User: The target is a bacterial VapC family toxin from a type II toxin-antitoxin system.

Target sequence: MRVLLDTTYLYRFMEATAALTENDRRFFGARELQLYASAVSIWEMRLKHNARHASGERKSRFDPDDVIPLLENQGVTFLPMTIRHAARALETPLGHRDPFDELLLVQAQEEGLKLLTVDRLLVSHPLAVSSQDAGP

Starting nanobody: EVKLVESGGGLVQPGGSLRLSCAASGSISSFYATGWYRQTPGKQRDLVADILRESLTFYGDSVKGRFTISRDNTKNTVYLQMNSLKPEDTAVYYCYGEDYSDNSYWGQGTQVTVSS

In silico complex, binder last:
């Protein structure tokens, strides 16, 4: 299975093992699994890393410069944002949704991937999978 | 019946290193997860590190950057390289495996003590 990680799963890869559920562990333990991450998710990560709460603390502790090498060492392949990804519409539309979520689904559509997500509203999409529904 | 046997534990000074080994009596390729837990008296076992399939590695927050898990399928052995050891790393370390049939396997444990 060829799987595109959503931004939440990138954070789970960077956090302690306790961030992965038992179903996540079984899903990532599957044979012949190929993992992908989007440049769009890295851009979202940078925006949150540069953004600050009123306290002055960063909204995310994860710096893309640290995250990218770690994900590559895990065998995650990064997908660029292409003109095709920007131009194509989803065959199965979303309603009023975050443009980052729509774009990730468009990339899954155009690259022949499934989007792995924990978002309950996204997991019903034909291109989405959940570790709770797909494993064991 | 696959048996897991740990070795490499011992007494070490803070800042020191140890390498734990876990030898399996059978093929570890049948496991979707292999790794290490640790336990201090009166507490639950904590996942220290694991490898999913052959290459996806995950670490506990307190050990990330200091510990490295690896496996050698030809020797049916899982390793835990522990660097920059702290007194808080003192525990019994257990080798762990889980196969694709949801059977869990545990070693007997090896004591790691970090003290001056």
């Amino acid at each position: 299975m060829r799987v595109l990680l959503d931004t939440t799963y990138l954070y789970r890869f960077m956090e302690a093992t306790a961030a992965l559920t038992e179903n996540d562990r079984r899903f990532f333990g599957a044979r012949e699994l190929q993992l992908y991450a989007s440049a769009v998710s890295i851009w979202e990560m940078r925006l949150k890393h540069n953004a600050r709460h009123a306290s002055g603390e960063r909204k995310s502790r994860f710096d893309p410069d640290d995250v990218i090498p770690l994900l590559e060492n895990q065998g995650v392949t990064f997908l660029p944002m292409t003109i095709r990804h920007a131009a194509r519409a989803l065959e199965t539309p979303l309603g009023h949704r975050d443009p980052f979520d729509e774009l990730l689904l468009v990339q899954a559509q155009e690259e022949g991937l499934k989007l792995l997500t924990v978002d309950r509203l996204l997991v019903s999409h034909p291109l989405a999978v959940s570790s709770q529904d797909a494993g064991p | 019946e696959v048996k897991l046997v740990e070795s490499g534990g011992g007494l070490v000074q803070p800042g020191g290193s140890l390498r734990l080994s876990c030898a399996a009596s059978g093929s570890i390729s049948s496991f979707y997860a292999t790794g290490w837990y640790r336990q201090t008296p009166g507490k639950q076992r904590d996942l220290v590190a694991d490898i999913l399939r052959e290459s996806l590695t995950f670490y506990g927050d307190s050990v990330k950057g200091r510990f490295t898990i690896s496996r050698d399928n030809t020797k049916n052995t899982v390793y835990l390289q522990m660097n920059s050891l702290k007194p808080e790393d003192t525990a019994v370390y257990y080798c762990y495996g889980e196969d694709y049939s949801d059977n869990s396997y545990w070693g007997q444990g090896t004591q790691v003590t970090v003290s001056s």

Advisor: All structures and effects here are predicted rather than measured, so real binding may differ.

User: What does S29G/Y100R/D102E do to the nanobody?

Advisor: Computed binding goes down. Originally, binder Y100 hydrogen-bonds to the backbone of target G29 and rests against R31, while binder D102 forms a salt bridge with target R26. The mutant cannot be placed reliably, and no single swap can be blamed.

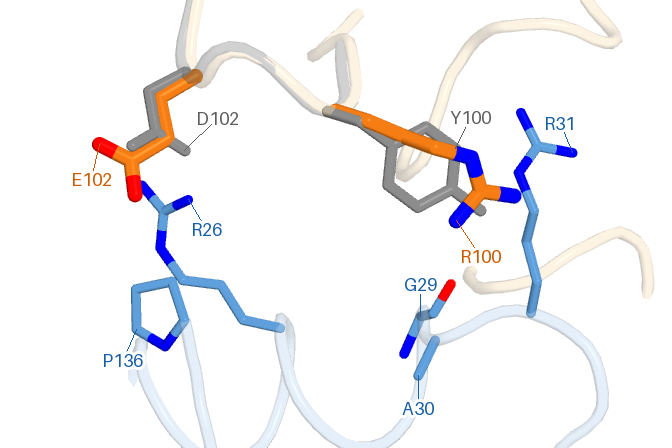
Y100R and D102E overlaid on the earlier pose near target R26, G29 and R31, with old side chains gray, new ones orange and target residues blue. Dashes in these pictures mark polar contacts in a single prediction; the description keeps to bonds found in a majority of the models.

User: What about E98D?

Advisor: Computed binding stays about level, so the starting design remains the running best. Binder E98 has no steady partner, and the shorter aspartate sits near target E22, another negative charge.

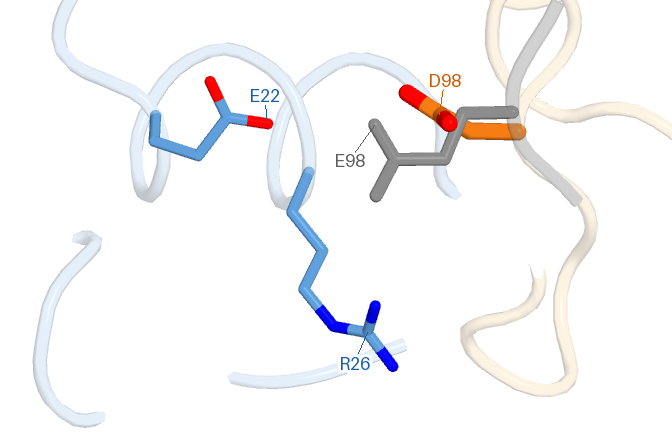
E98D beside target E22 and R26.

User: And E98D/Y100T/D102G?

Advisor: The predicted effect is negative. The mutant's position is uncertain, but it lacks the ring that met target R31 and the acid that paired with R26. Since E98D alone is neutral, those CDR3 losses are the likelier cause.

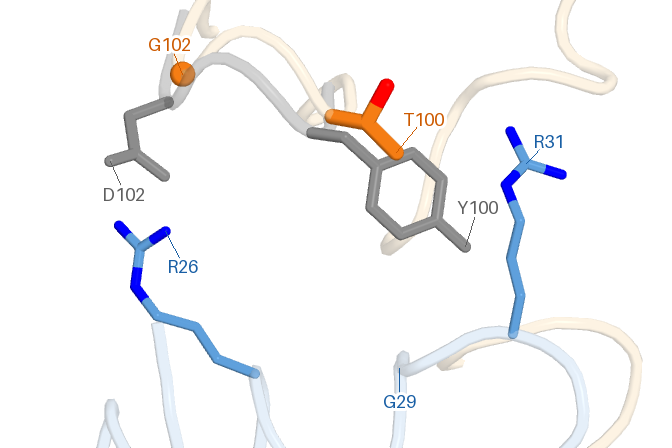
Y100T and D102G on the earlier pose, with target R26, G29 and R31.

User: How does L52Q/R53W/Y96Q fare?

Advisor: It is predicted to weaken binding greatly. In the running best, L52 lies against target R25, Y96 grazes that same arginine, and R53 hydrogen-bonds to the backbone of target F28. No dependable pose emerges to show which change matters.

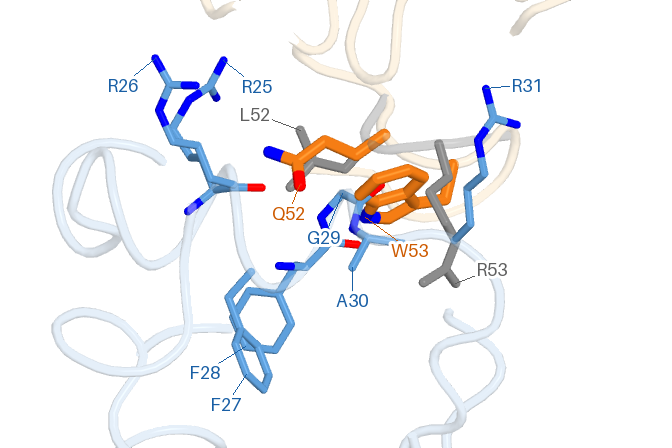
L52Q and R53W on the earlier pose, near target R25, F28 and G29.

User: What happens with S104T?

Advisor: This mutant is inferior by the score. Binder S104, in CDR3, makes no steady contact with the target, and the mutant's placement is unresolved, so the contacts do not explain the drop.

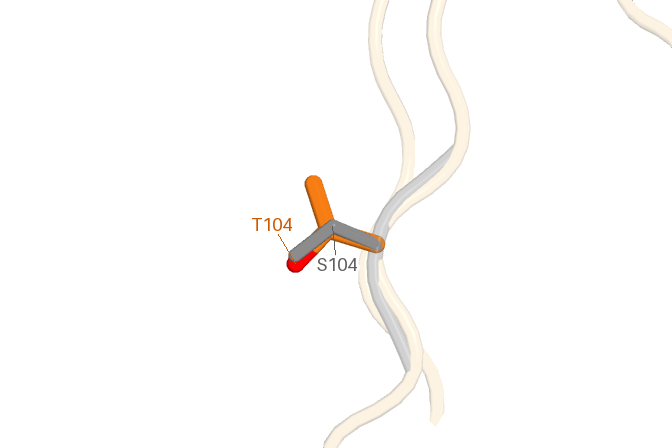
S104T on the earlier pose, with no target residue close enough to draw.

User: And Y32T, in CDR1?

Advisor: Computed binding goes down sharply. The binder's tyrosine lies against R26 and G29 on a target helix. Glycine leaves room for a ring to approach, and the small, polar threonine may cover that surface poorly, though its position is uncertain.

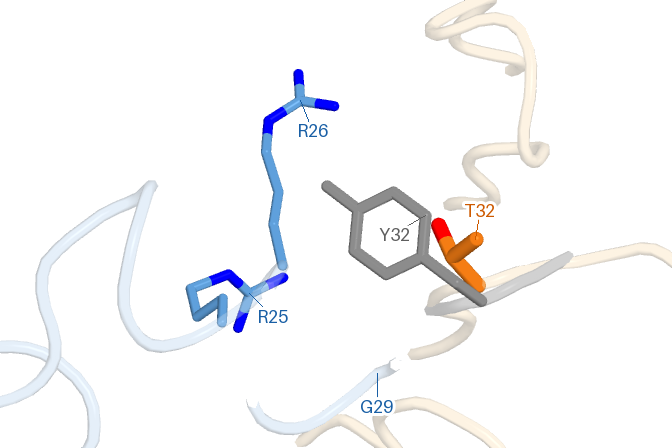
Y32T on the earlier pose, facing target R25, R26 and G29.

User: What does S55R/E98D/Y100L do?

Advisor: The modelled interface improves greatly, and this becomes the running best. Binder D98 now forms a salt bridge with target R25, although it remains near E22. L100 rests on target A30, replacing the tyrosine's contacts with G29 and R31, while R55 only brushes target Q74 and G75.

Elsewhere, binder Y32 gains contact with target R25 and binder L56 with target F13, while Y59 loses its backbone hydrogen bond to target T17. E98D alone is neutral, so the gain appears to need at least one of the other swaps.

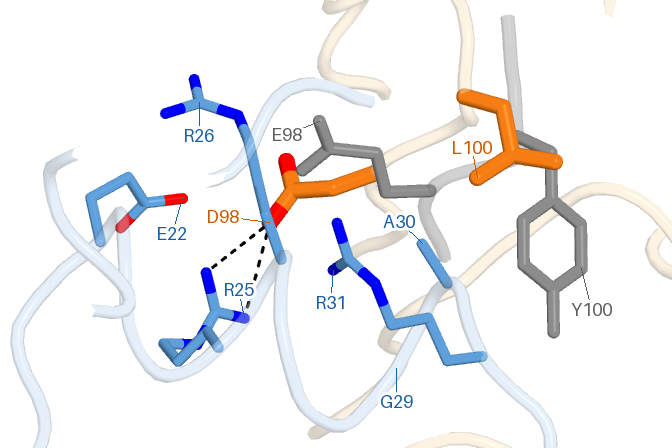
E98D and Y100L among target E22, R25, A30 and R31.

User: Building on that, how about L56T/F58Y/Y96H?

Advisor: The predicted effect is strongly negative. In the running best, L56 nestles among target F13, F28, L35 and Q74, F58 meets target F13 and L20, and Y96 hydrogen-bonds to target R25. Adding hydroxyls to a largely oily patch may be costly, but there is no trustworthy pose to confirm it.

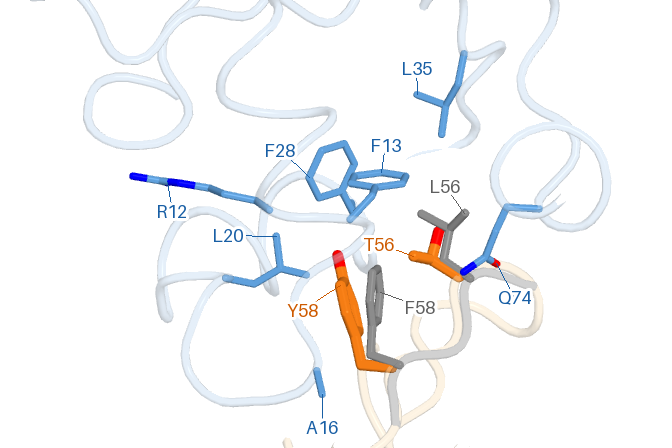
L56T and F58Y on the earlier pose, by target F13, L20, F28 and L35.

User: And D50S/R55V/L56I?

Advisor: It is far inferior by the score, with no settled placement. Serine lacks the charge that pairs binder D50 with target R25, valine replaces the lightly touching R55, and isoleucine branches closer to the backbone than L56 does. Their effects cannot be separated.

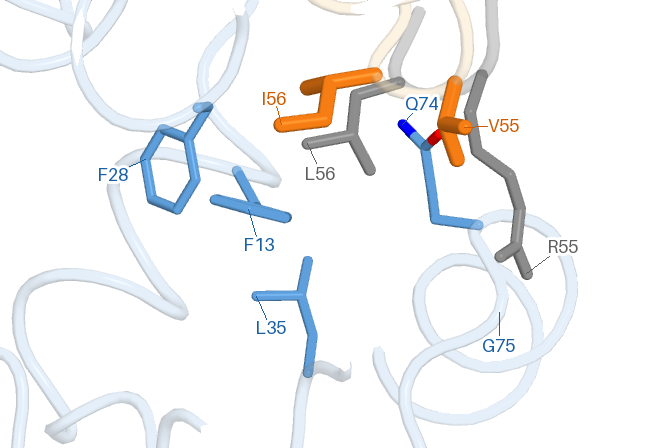
R55V and L56I on the earlier pose, near target F13, F28, Q74 and G75.

User: What does L56S do alone?

Advisor: Computed binding goes down steeply. The new contacts are unresolved, but this swap isolates binder position 56. A small, polar serine probably cannot replace leucine's hydrophobic contact with target F13, F28 and L35.

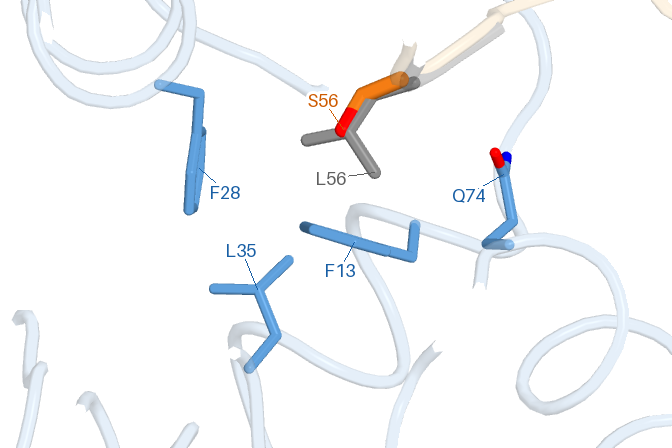
L56S on the earlier pose, amid target F13, F28, L35 and Q74.

User: How about R53K/F58G/L100G?

Advisor: This is predicted to weaken binding severely. Lysine keeps the charge of binder R53, which pairs with target E32 in the running best. The glycines remove side chains that cover target F13, L20 and A30, a plausible cause, although the mutant cannot be positioned with confidence.

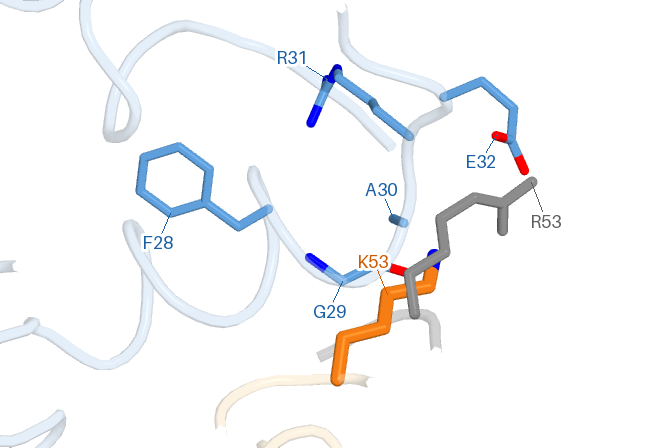
R53K near target G29, R31 and E32.

User: What about Y32I?

Advisor: The mutant is far inferior by the score. In the running best, Y32 hydrogen-bonds to target E22 and spreads across R25, R26 and G29. Isoleucine has neither the hydroxyl nor the flat ring, which may matter in this setting, but where it sits is unclear.

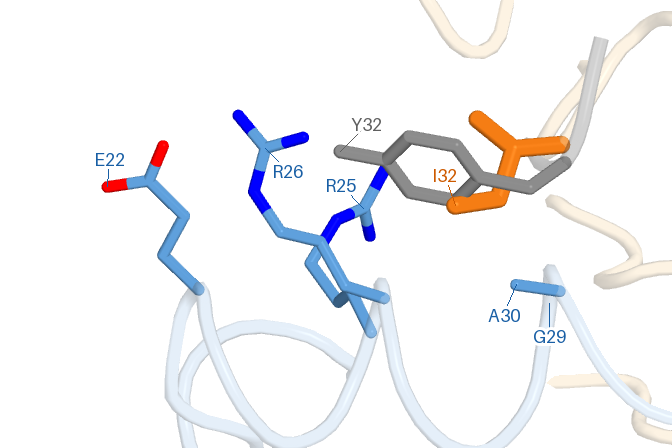
Y32I beside target E22, R25, R26 and G29.

User: And Y59L?

Advisor: The predicted effect is neutral, and the swap is not kept. Either residue at this CDR2 position only skims target A16 and T17, suggesting little to gain or lose.

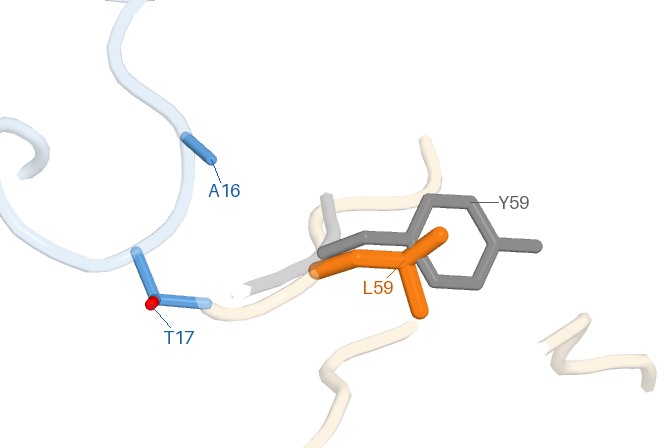
Y59L next to target A16 and T17.

User: What comes of D50Q/F58W/Y59W?

Advisor: The modelled interface deteriorates badly. Uncharged Q50 loses the salt bridge to target R25, and binder R53 loses contact with target R31. W58 still meets target F13 and L20 and adds a hydrogen bond to the R12 backbone, while W59 stays peripheral. The lost charge pair is a likely culprit, though it is not isolated.

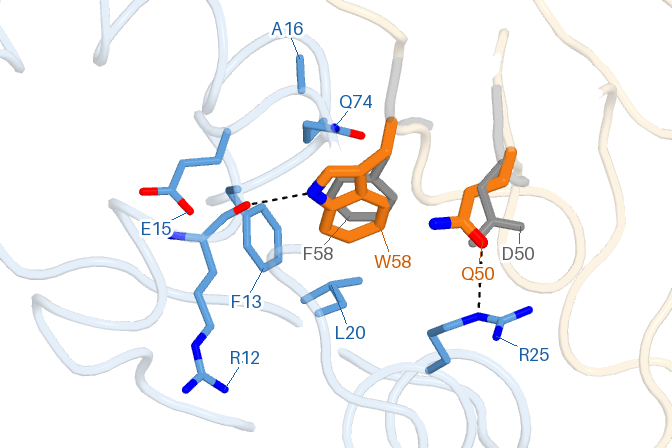
D50Q and F58W with target R12, F13, L20 and R25.

User: How does Y32R/D50R/Y59F do?

Advisor: Computed binding goes down a long way. Arginines replace the binder's ring and acid beside target R25 and R26. Repulsion between positive charges is a reasonable guess, without a reliable structure to check it.

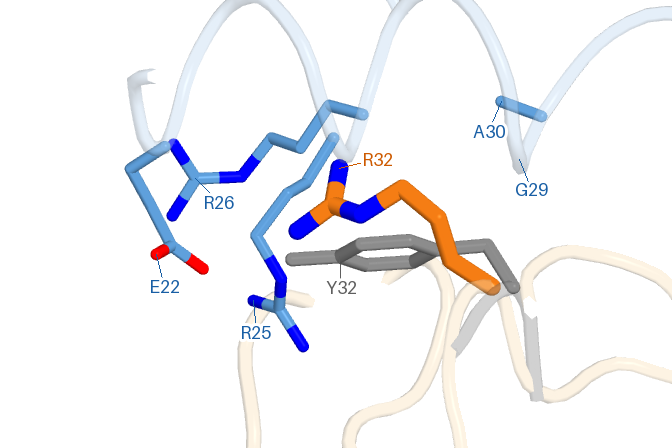
Y32R on the earlier pose, near target E22, R25 and R26.

User: And Y32I/D50E/R53G?

Advisor: It is about equal by the score, so the running best stands. Binder I32 loses the hydrogen bond to target E22 but contacts R26, G29 and A30. E50 keeps the salt bridge with target R25, while G53 gives up the one with target E32. Since Y32I alone is very costly, one or both accompanying swaps apparently compensate.

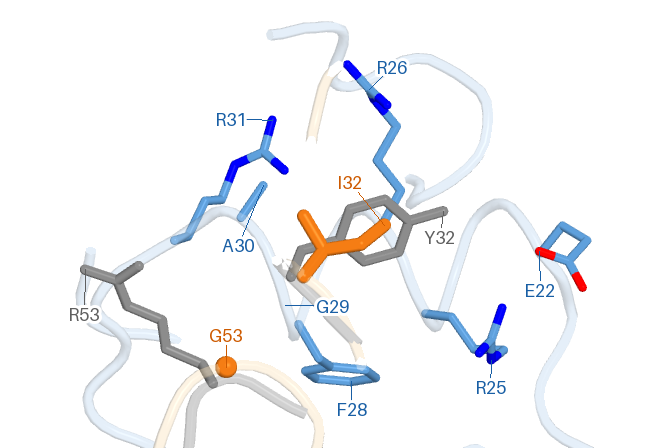
Y32I and R53G along target R26, F28, G29 and A30.

User: What does R53G do alone?

Advisor: It is predicted to strengthen binding and becomes the running best. Binder R53 lay against target G29 and R31 and paired with E32, whereas glycine merely grazes G29. Meanwhile, binder Y32 gains contact with target A30. Less bulk or a more flexible backbone may let the loops settle better against the helix, outweighing the lost salt bridge.

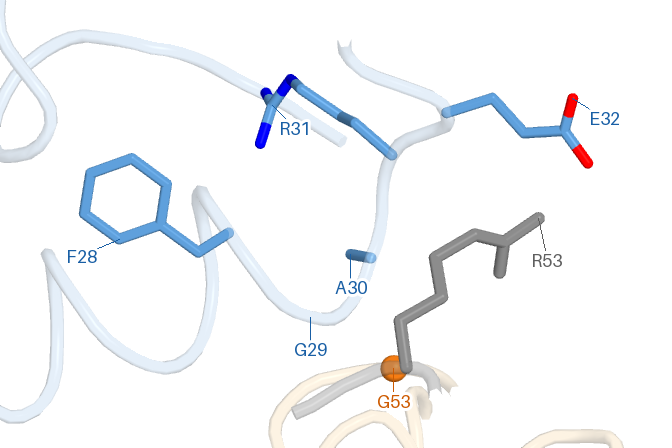
R53G near target G29, A30, R31 and E32.

User: Which design comes out best overall?

Advisor: The nanobody carrying R53G/S55R/E98D/Y100L, which is far superior to the start by the score. Its interface is predicted with moderate confidence.

Final sequence: EVKLVESGGGLVQPGGSLRLSCAASGSISSFYATGWYRQTPGKQRDLVADILGERLTFYGDSVKGRFTISRDNTKNTVYLQMNSLKPEDTAVYYCYGDDLSDNSYWGQGTQVTVSS

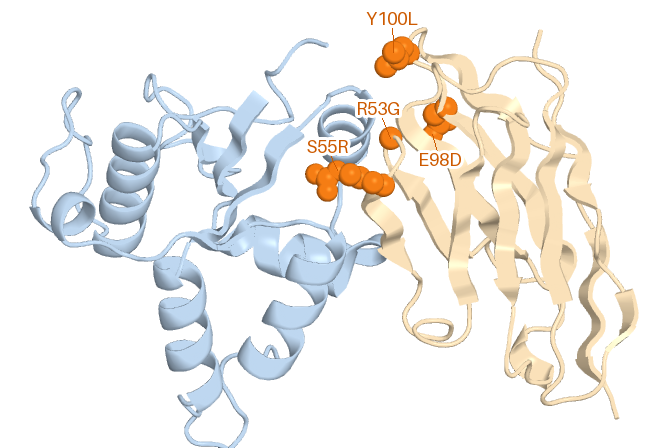
The final complex, with the target pale blue, the binder pale orange and side chains that differ from the start as orange spheres.

User: What does this target want from a binder?

Advisor: The predictions favor hydrophobic CDR2 side chains on the patch formed by target F13, L20, F28 and L35. The evidence is clearest for binder L56, with F58 and L52 alongside. Nearby, binder R55 and the T57 backbone hydrogen-bond to target Q74.

They also favor acids facing the target's helical arginines: D50 and D98 for R25, which binder Y96 also hydrogen-bonds, and D102 for R26. Along that helix, the preferred binder has tyrosine at 32, leucine at 100 and glycine at 53, although support for L100 and the acids comes from combined swaps. Binder position 59 tolerates leucine.

The predictions argue against small polar residues at binder 32 or 56, isoleucine at 32 without compensating swaps, and threonine at 104. Less directly, they disfavor stripping away the F58 and L100 side chains, or neutralizing or reversing the charge at binder 50.